The target is a DUF493 domain-containing protein from Deltaproteobacteria, or possibly one domain of it. Its site combines helical surface with neighbouring strands, and the binder is a nanobody, numbered sequentially along its chain.

Target sequence: MYNINGVIVANEKIRHLRYEPLRRRLNEIPYWPHRYLHKVIGKSGELFEKSIADLEVKFPNMKRTQFGKSRNGTYISITFELQADHVDEIISLWLASEEIEDCVKIL

Starting nanobody: QVQLQESGGGLVAAGGSLRLSCAASGNIFSIFLMGWYRQAPGKERELVASIYSDGTAYYADSVKGRFTISRDNAKNTVYLAMASLKPEDTAVYYCAADEYGAGPGGRMYEDFVDYWGQGTQVTVSS

Structure prediction before any mutation:
Amino acid sequence: MYNINGVIVANEKIRHLRYEPLRRRLNEIPYWPHRYLHKVIGKSGELFEKSIADLEVKFPNMKRTQFGKSRNGTYISITFELQADHVDEIISLWLASEEIEDCVKIL
Amino acid sequence: QVQLQESGGGLVAAGGSLRLSCAASGNIFSIFLMGWYRQAPGKERELVASIYSDGTAYYADSVKGRFTISRDNAKNTVYLAMASLKPEDTAVYYCAADEYGAGPGGRMYEDFVDYWGQGTQVTVSS
Repeated sequence: MYNINGVIVANEKIRHLRYEPLRRRLNEIPYWPHRYLHKVIGKSGELFEKSIADLEVKFPNMKRTQFGKSRNGTYISITFELQADHVDEIISLWLASEEIEDCVKIL
Repeated sequence: QVQLQESGGGLVAAGGSLRLSCAASGNIFSIFLMGWYRQAPGKERELVASIYSDGTAYYADSVKGRFTISRDNAKNTVYLAMASLKPEDTAVYYCAADEYGAGPGGRMYEDFVDYWGQGTQVTVSS
């Protein structure tokens, strides 16, 4: 992965602004570690599955707890459990999840 | 619940301009992505533009350079400024909101949109 000046600056602004409402809600959690559930929905296929595997490498303490498939098989959902030590870990998971290829929804 | 209310549609001559507005109300704190779809008679609904809460915007190729999406977070309102309008832009325009992030590029997927407006008609005369 490489960095370009404009890209780095844009990513920092996106991180600070886009997920600020989520960060404020997560800061209300009274004690840590916290069991966080994270769900991704994507188009069934190799690109999505590869991206999910790459995500799991980045978050080795996260595990799949549920799998779903749409009626015609076009979409699949995967629910992960992350025992998060702090809010920044959850925000990092959301940011990394934006890079999942063929992802259609993150919850 | 979130309610979306569109306004600003109407009849305009080709080459003209319109500005659509969509005001969101209700439990709006978790809305990350808002956007505009359109549906011409006999056609499928298609995404026109979308915008994250941080102001990052995405456009369909057919409207790039002519349409601008913007967002006023203080008013929970998204706007679509449409310029250089063509008869092909004639459609009902629907506001859409997604409570959670979508995939790369800020794309909205119709089957996963959380809230829809009722639509506003835009008619571009030749």

Every structure and binding outcome here is a computed prediction, with no affinity measurements behind it.

The target's helices present R18, Y19, P21, L22, R25, W94 and E98, its strands present I41, K43, Y75 and V104 to L107, and a loop adds C103. Initially, the nanobody's CDR1 and CDR2 loops lie near target R18, while CDR3 runs along the last strand. Each round is compared with the current lead, the best design so far. Below, residues belong to the binder unless marked as the target's.

Round 1. Are F32->Y and Y100->G together favourable or unfavourable for binding?

Prediction: Favourable, and the variant becomes the current lead. In CDR1, F32 packed against target R18 and Y19. Tyrosine, which adds a hydroxyl, lies against target Y19, P21, L22 and W94 and hydrogen-bonds to target R25. In CDR3, glycine gives up the packing of Y100 on target W94 and L107. Removing that ring may make room for Y32, though neither substitution is tested alone.

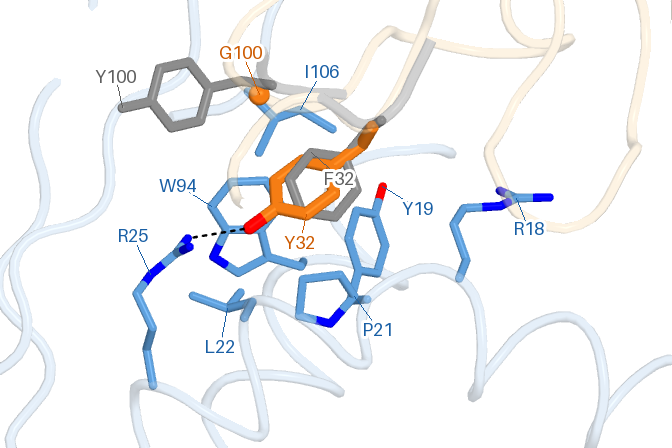
F32->Y and Y100->G near target Y19, R25 and W94, with old side chains gray, new ones orange and target residues blue. The close-ups each come from a single predicted structure, whose polar contacts are dashed; the text follows the consensus of the predictions, so the two can differ.

Round 2. Up, down or flat: how do A102->F and P104->R affect binding?

Prediction: Down, so the lead stays. Position 102 only grazes the target with either side chain. Arginine trades proline's packing on target E98 and I100 for a salt bridge with target E99. Meanwhile, Y32 leaves target L22, and binder E99 loses a backbone hydrogen bond to target K105. The new charge pair apparently cannot cover these losses.

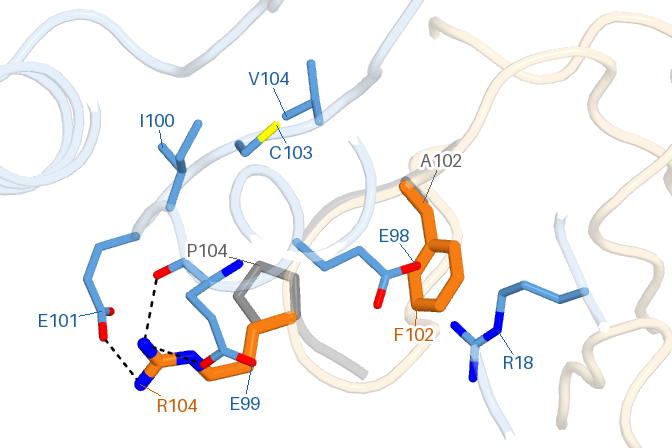
P104->R and A102->F beside target E98, E99 and I100.

Round 3. What is the effect of F29->S, D54->W and D98->Q on binding?

Prediction: Positive, and all three are carried forward. In CDR2, tryptophan gives up a salt bridge with target R18 but spreads its broad ring over target R18 and Y19. D98 had only been brushing target K105, whereas Q98 packs against it and hydrogen-bonds to the backbone of target V104. Position 29 remains peripheral.

Elsewhere, G103 gains a backbone hydrogen bond with target C103 and Y109 reaches target K43, while Y32 leaves target P21 and L22 and Y52 leaves target R18. The gains plausibly outweigh the losses, but the credit cannot be divided.

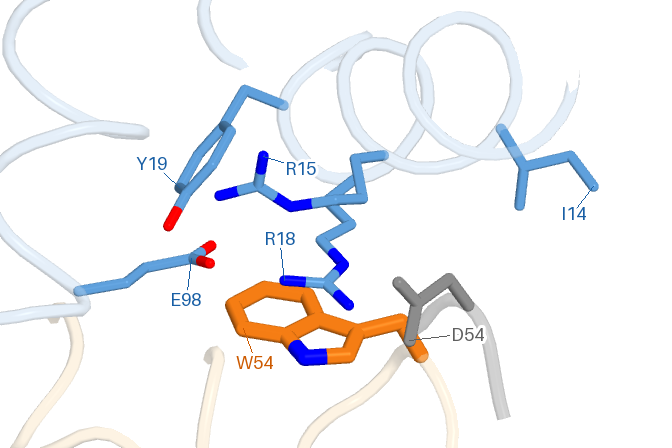
D54->W beside target R18 and Y19.

Round 4. Do S29->R and F112->Y favour or disfavour binding?

Prediction: They disfavour it and are dropped. Y112 keeps phenylalanine's packing on target I41, Y75, V104 and K105, along with its backbone hydrogen bond. R29 now rests against target R25. Neighbouring positive charges or a poorly accommodated hydroxyl could be costly, but the contacts do not settle the cause.

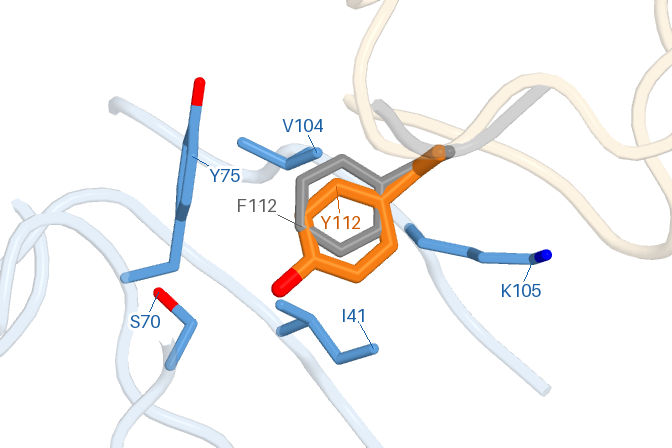
F112->Y among target I41, Y75, V104 and K105.

Round 5. Does binding go up, go down or stay flat with Y32->A, Y109->W and D111->P?

Prediction: Sharply down, and the lead is kept. No reliable binding arrangement emerges, so new contacts are unknown. Alanine removes the ring that lay on target Y19 and W94, tryptophan enlarges the one on target K43 and V104, and proline constrains the backbone near target Y75. Any of these could be responsible.

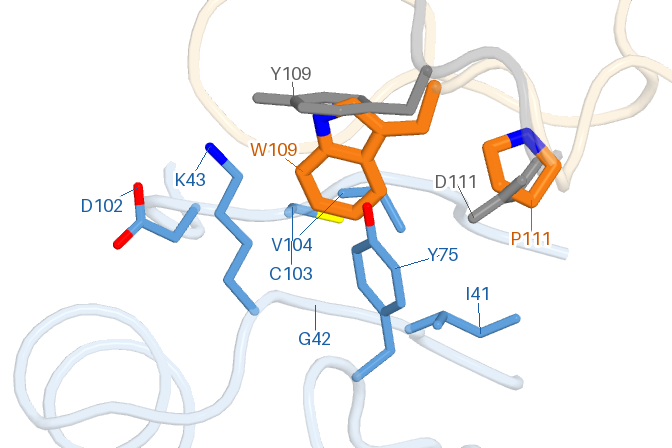
Y109->W and D111->P near target K43, Y75 and V104, with the variant laid onto the earlier design's pose.

Round 6. What effect do Q98->D and G103->F have on binding?

Prediction: Strongly negative, and neither is kept. D98 forms a salt bridge with target K105 and F103 packs against that lysine, but their predecessors' hydrogen bonds to the target backbone vanish. The binder shifts, and although A102 gains a backbone bond with target I106, G101 loses its own. Y32 moves from target Y19 and W94 to target P21. The original strand pairing seems worth more than these replacements.

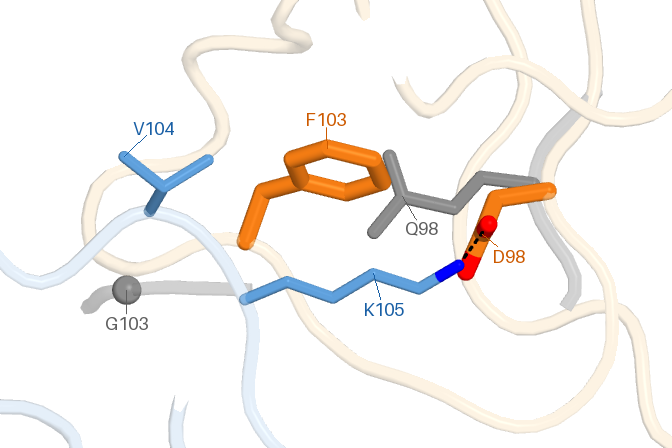
G103->F and Q98->D near target V104 and K105, with the old binder laid onto the new pose.

Round 7. Is the pairing of Y109->I with D114->S favourable or unfavourable?

Prediction: Very unfavourable, leaving the lead unchanged. Isoleucine still meets target V104 but lacks tyrosine's reach to target K43. Neutral serine gives up the salt bridge between D114 and target K105. Both losses could weaken CDR3's hold on the strands.

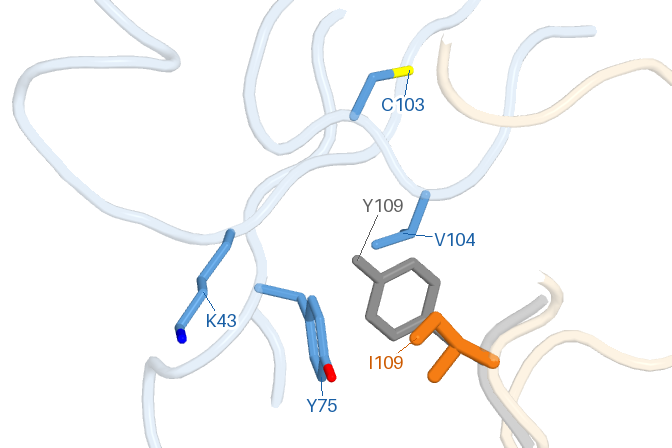
Y109->I beside target K43 and V104.

Round 8. Up, down or flat: where do E99->D, A102->K and Y109->R take binding?

Prediction: Far down, so all are discarded. The variant cannot be placed with confidence. Binder E99 had made only glancing contact, while A102 packed on target V104, and Y109 on target K43 and V104. Adding positive charge near target K43 and K105 may be repulsive.

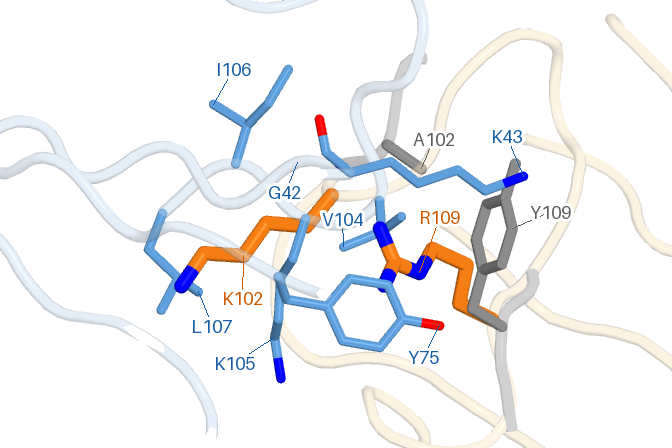
A102->K and Y109->R near target K43, V104 and K105, with the variant laid onto the earlier design's pose.

Round 9. In brief, what do Q98->V and G103->R do to binding?

Prediction: The effect is strongly negative, and the lead stands. Valine retains packing on target K105, but its side chain cannot hydrogen-bond to target V104. Arginine loses glycine's backbone bond with target C103 and merely skims the surface. As in round 6, changing this pair removes bonds that probably align the loop.

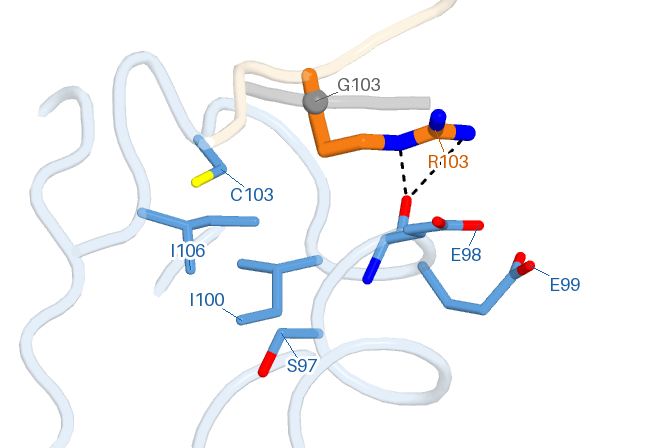
G103->R near target E98, I100 and C103.

Round 10. Are G101->E and F112->L favourable or unfavourable together?

Prediction: Highly unfavourable, and both are dropped. No convincing complex is modelled. Glutamate adds bulk and charge where glycine paired with the backbone of target I106, and leucine may cover the patch around target I41 and Y75 less fully than a flat ring.

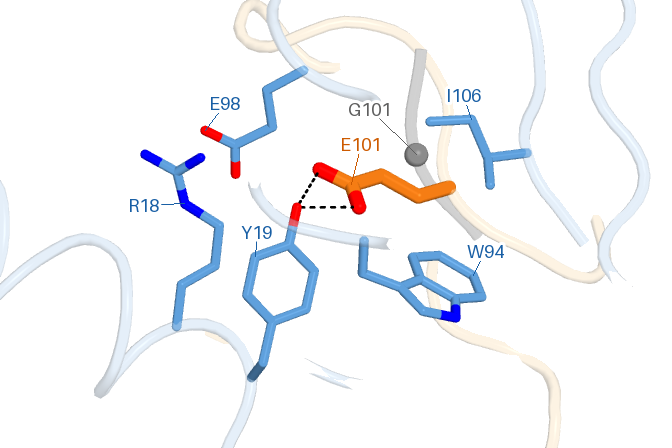
G101->E near target W94, E98 and I106.

Round 11. Does binding rise, fall or stay flat with E99->W, G100->Y and G101->A?

Prediction: It falls steeply, and the lead remains. The binder's placement becomes uncertain. All three substitutions add bulk along target K105 to L107, so crowding is plausible. Tyrosine at 100 was compatible with the starting pose, however, so any problem it causes probably depends on its neighbours.

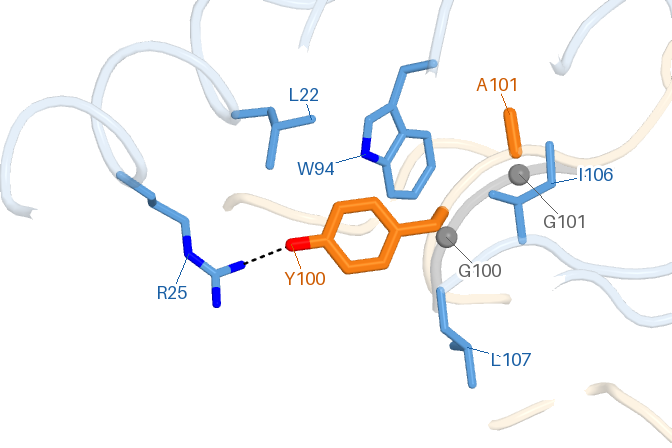
G100->Y and G101->A near target W94, I106 and L107.

Round 12. What is the effect of S29->R, Q98->E and D114->P?

Prediction: Strongly negative, with none carried forward. There is no dependable pose to inspect. Arginine again introduces positive charge near target R25. Glutamate lacks the amide donor that Q98 can offer the backbone of target V104, and proline removes the charge that paired with target K105.

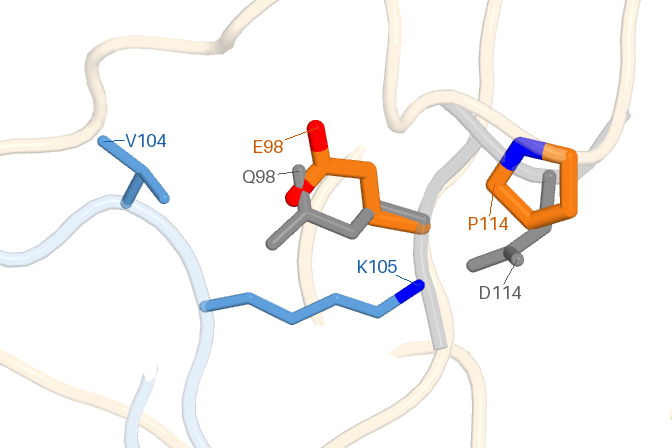
Q98->E and D114->P near target V104 and K105, with the variant laid onto the earlier design's pose.

Round 13. Do Y32->K and G101->S favour or disfavour binding?

Prediction: They strongly disfavour it, so the lead holds. Lysine touches target Y19 and hydrogen-bonds to the backbone of target R18, but abandons target W94. W54 also loses target Y19. Serine keeps the backbone bond to target I106 and adds packing there. Lost aromatic packing is a likely cost, though serine could contribute.

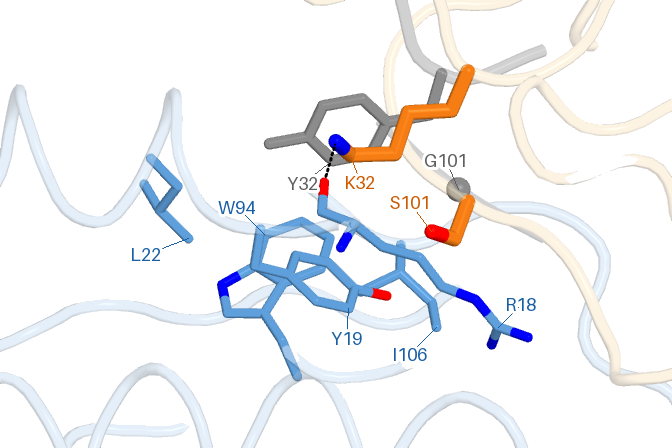
G101->S and Y32->K near target R18, Y19, W94 and I106.

Round 14. Up, down or flat: how does binding respond to S30->T, A102->P and D111->E?

Prediction: Down by a wide margin, and the variant is set aside. Positions 30 and 111 stay marginal, while proline packs on target E98 in place of alanine's contact with target V104. The binder shifts, taking Y32 off target Y19 and W94, and W54 off target Y19. Proline's rigidity may reshape CDR3 and displace the other loops.

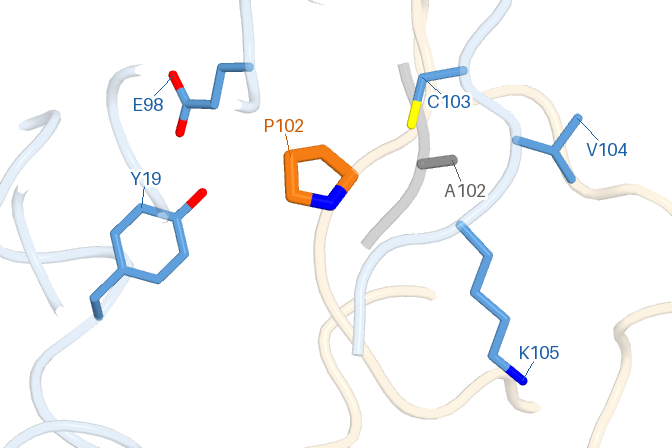
A102->P near target E98 and V104.

Round 15. How would you sum up the effect of S29->T, W54->E and D111->F?

Prediction: Strongly negative, so the lead is retained. E54 forms a salt bridge with target R18 and packs on target L17, but leaves target Y19. Y52 and T56 also engage target R18, while Q98 and G103 lose their hydrogen bonds to the target backbone. Positions 29 and 111 offer little contact. Together with round 3, this suggests that aromatic coverage suits position 54 better than charge pairing.

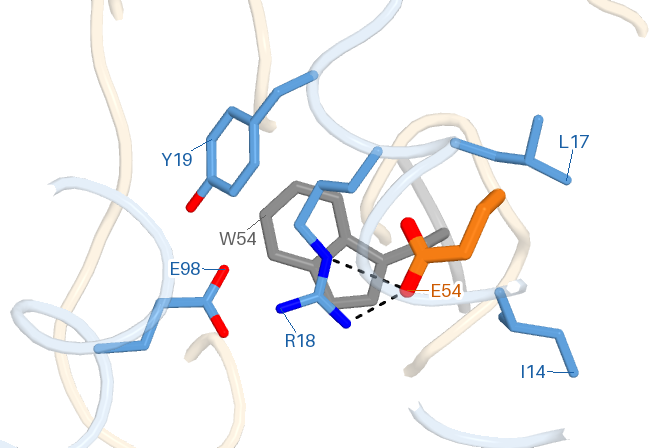
W54->E beside target L17, R18 and Y19.

Round 16. Are I28->T and P104->A favourable or unfavourable for binding?

Prediction: Favourable, and the variant becomes the current lead. Position 28 makes no lasting target contact before or after. Alanine keeps the packing on target E98 and adds a backbone hydrogen bond with it, plausibly through the amide hydrogen that proline lacks. G103 loses its bond with target C103, so that contact appears replaceable. An indirect contribution from T28 remains possible.

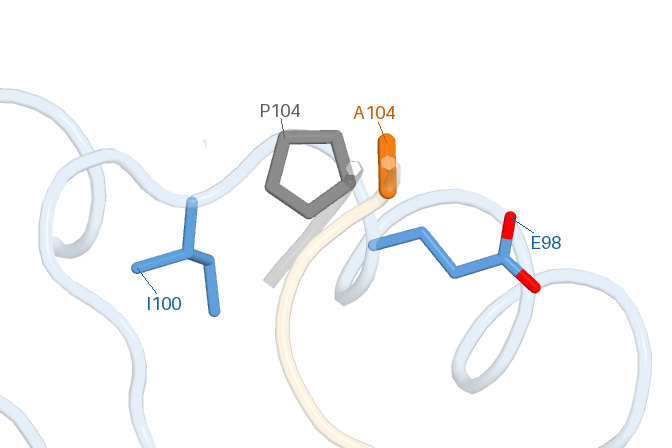
P104->A beside target E98 and I100.

This is the best design overall, predicted to bind far better than the start, with a confidently modelled interface. It carries I28->T, F29->S, F32->Y, D54->W, D98->Q, Y100->G and P104->A.

Final nanobody: QVQLQESGGGLVAAGGSLRLSCAASGNTSSIYLMGWYRQAPGKERELVASIYSWGTAYYADSVKGRFTISRDNAKNTVYLAMASLKPEDTAVYYCAAQEGGAGAGGRMYEDFVDYWGQGTQVTVSS

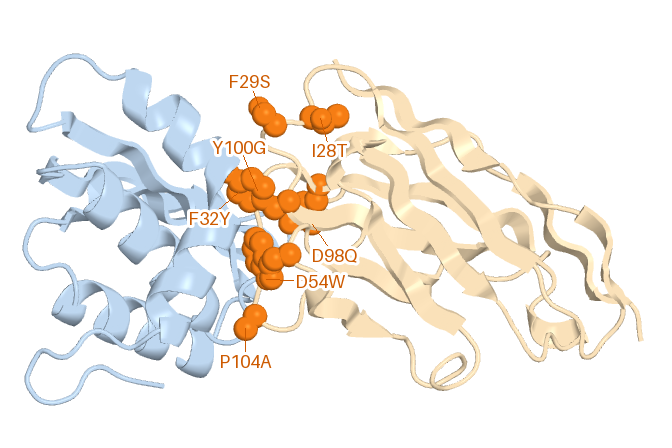
The final complex, with the target pale blue, the binder pale orange and side chains that differ from the start as orange spheres.

Against the target's helices, the predictions favour aromatic side chains: Y32 on target Y19 and W94, and W54 on target R18 and Y19. Small, polar S29 hydrogen-bonds to target R25 in the final model.

In CDR3, they favour small residues from 100 to 104, with the backbones of G101 and A104 bonding to target I106 and E98. Q98 offers an amide to the backbone of target V104, and acidic D114 pairs with target K105. Y109 covers target K43 and V104, while F112 sits among target I41, Y75, V104 and K105.

Because substitutions came in groups, these preferences are inferences. The predictions argue against bulk at 101 to 103, proline at 102, positive charge beside the target's basic residues, and sacrificing aromatic packing or backbone hydrogen bonds for a new salt bridge.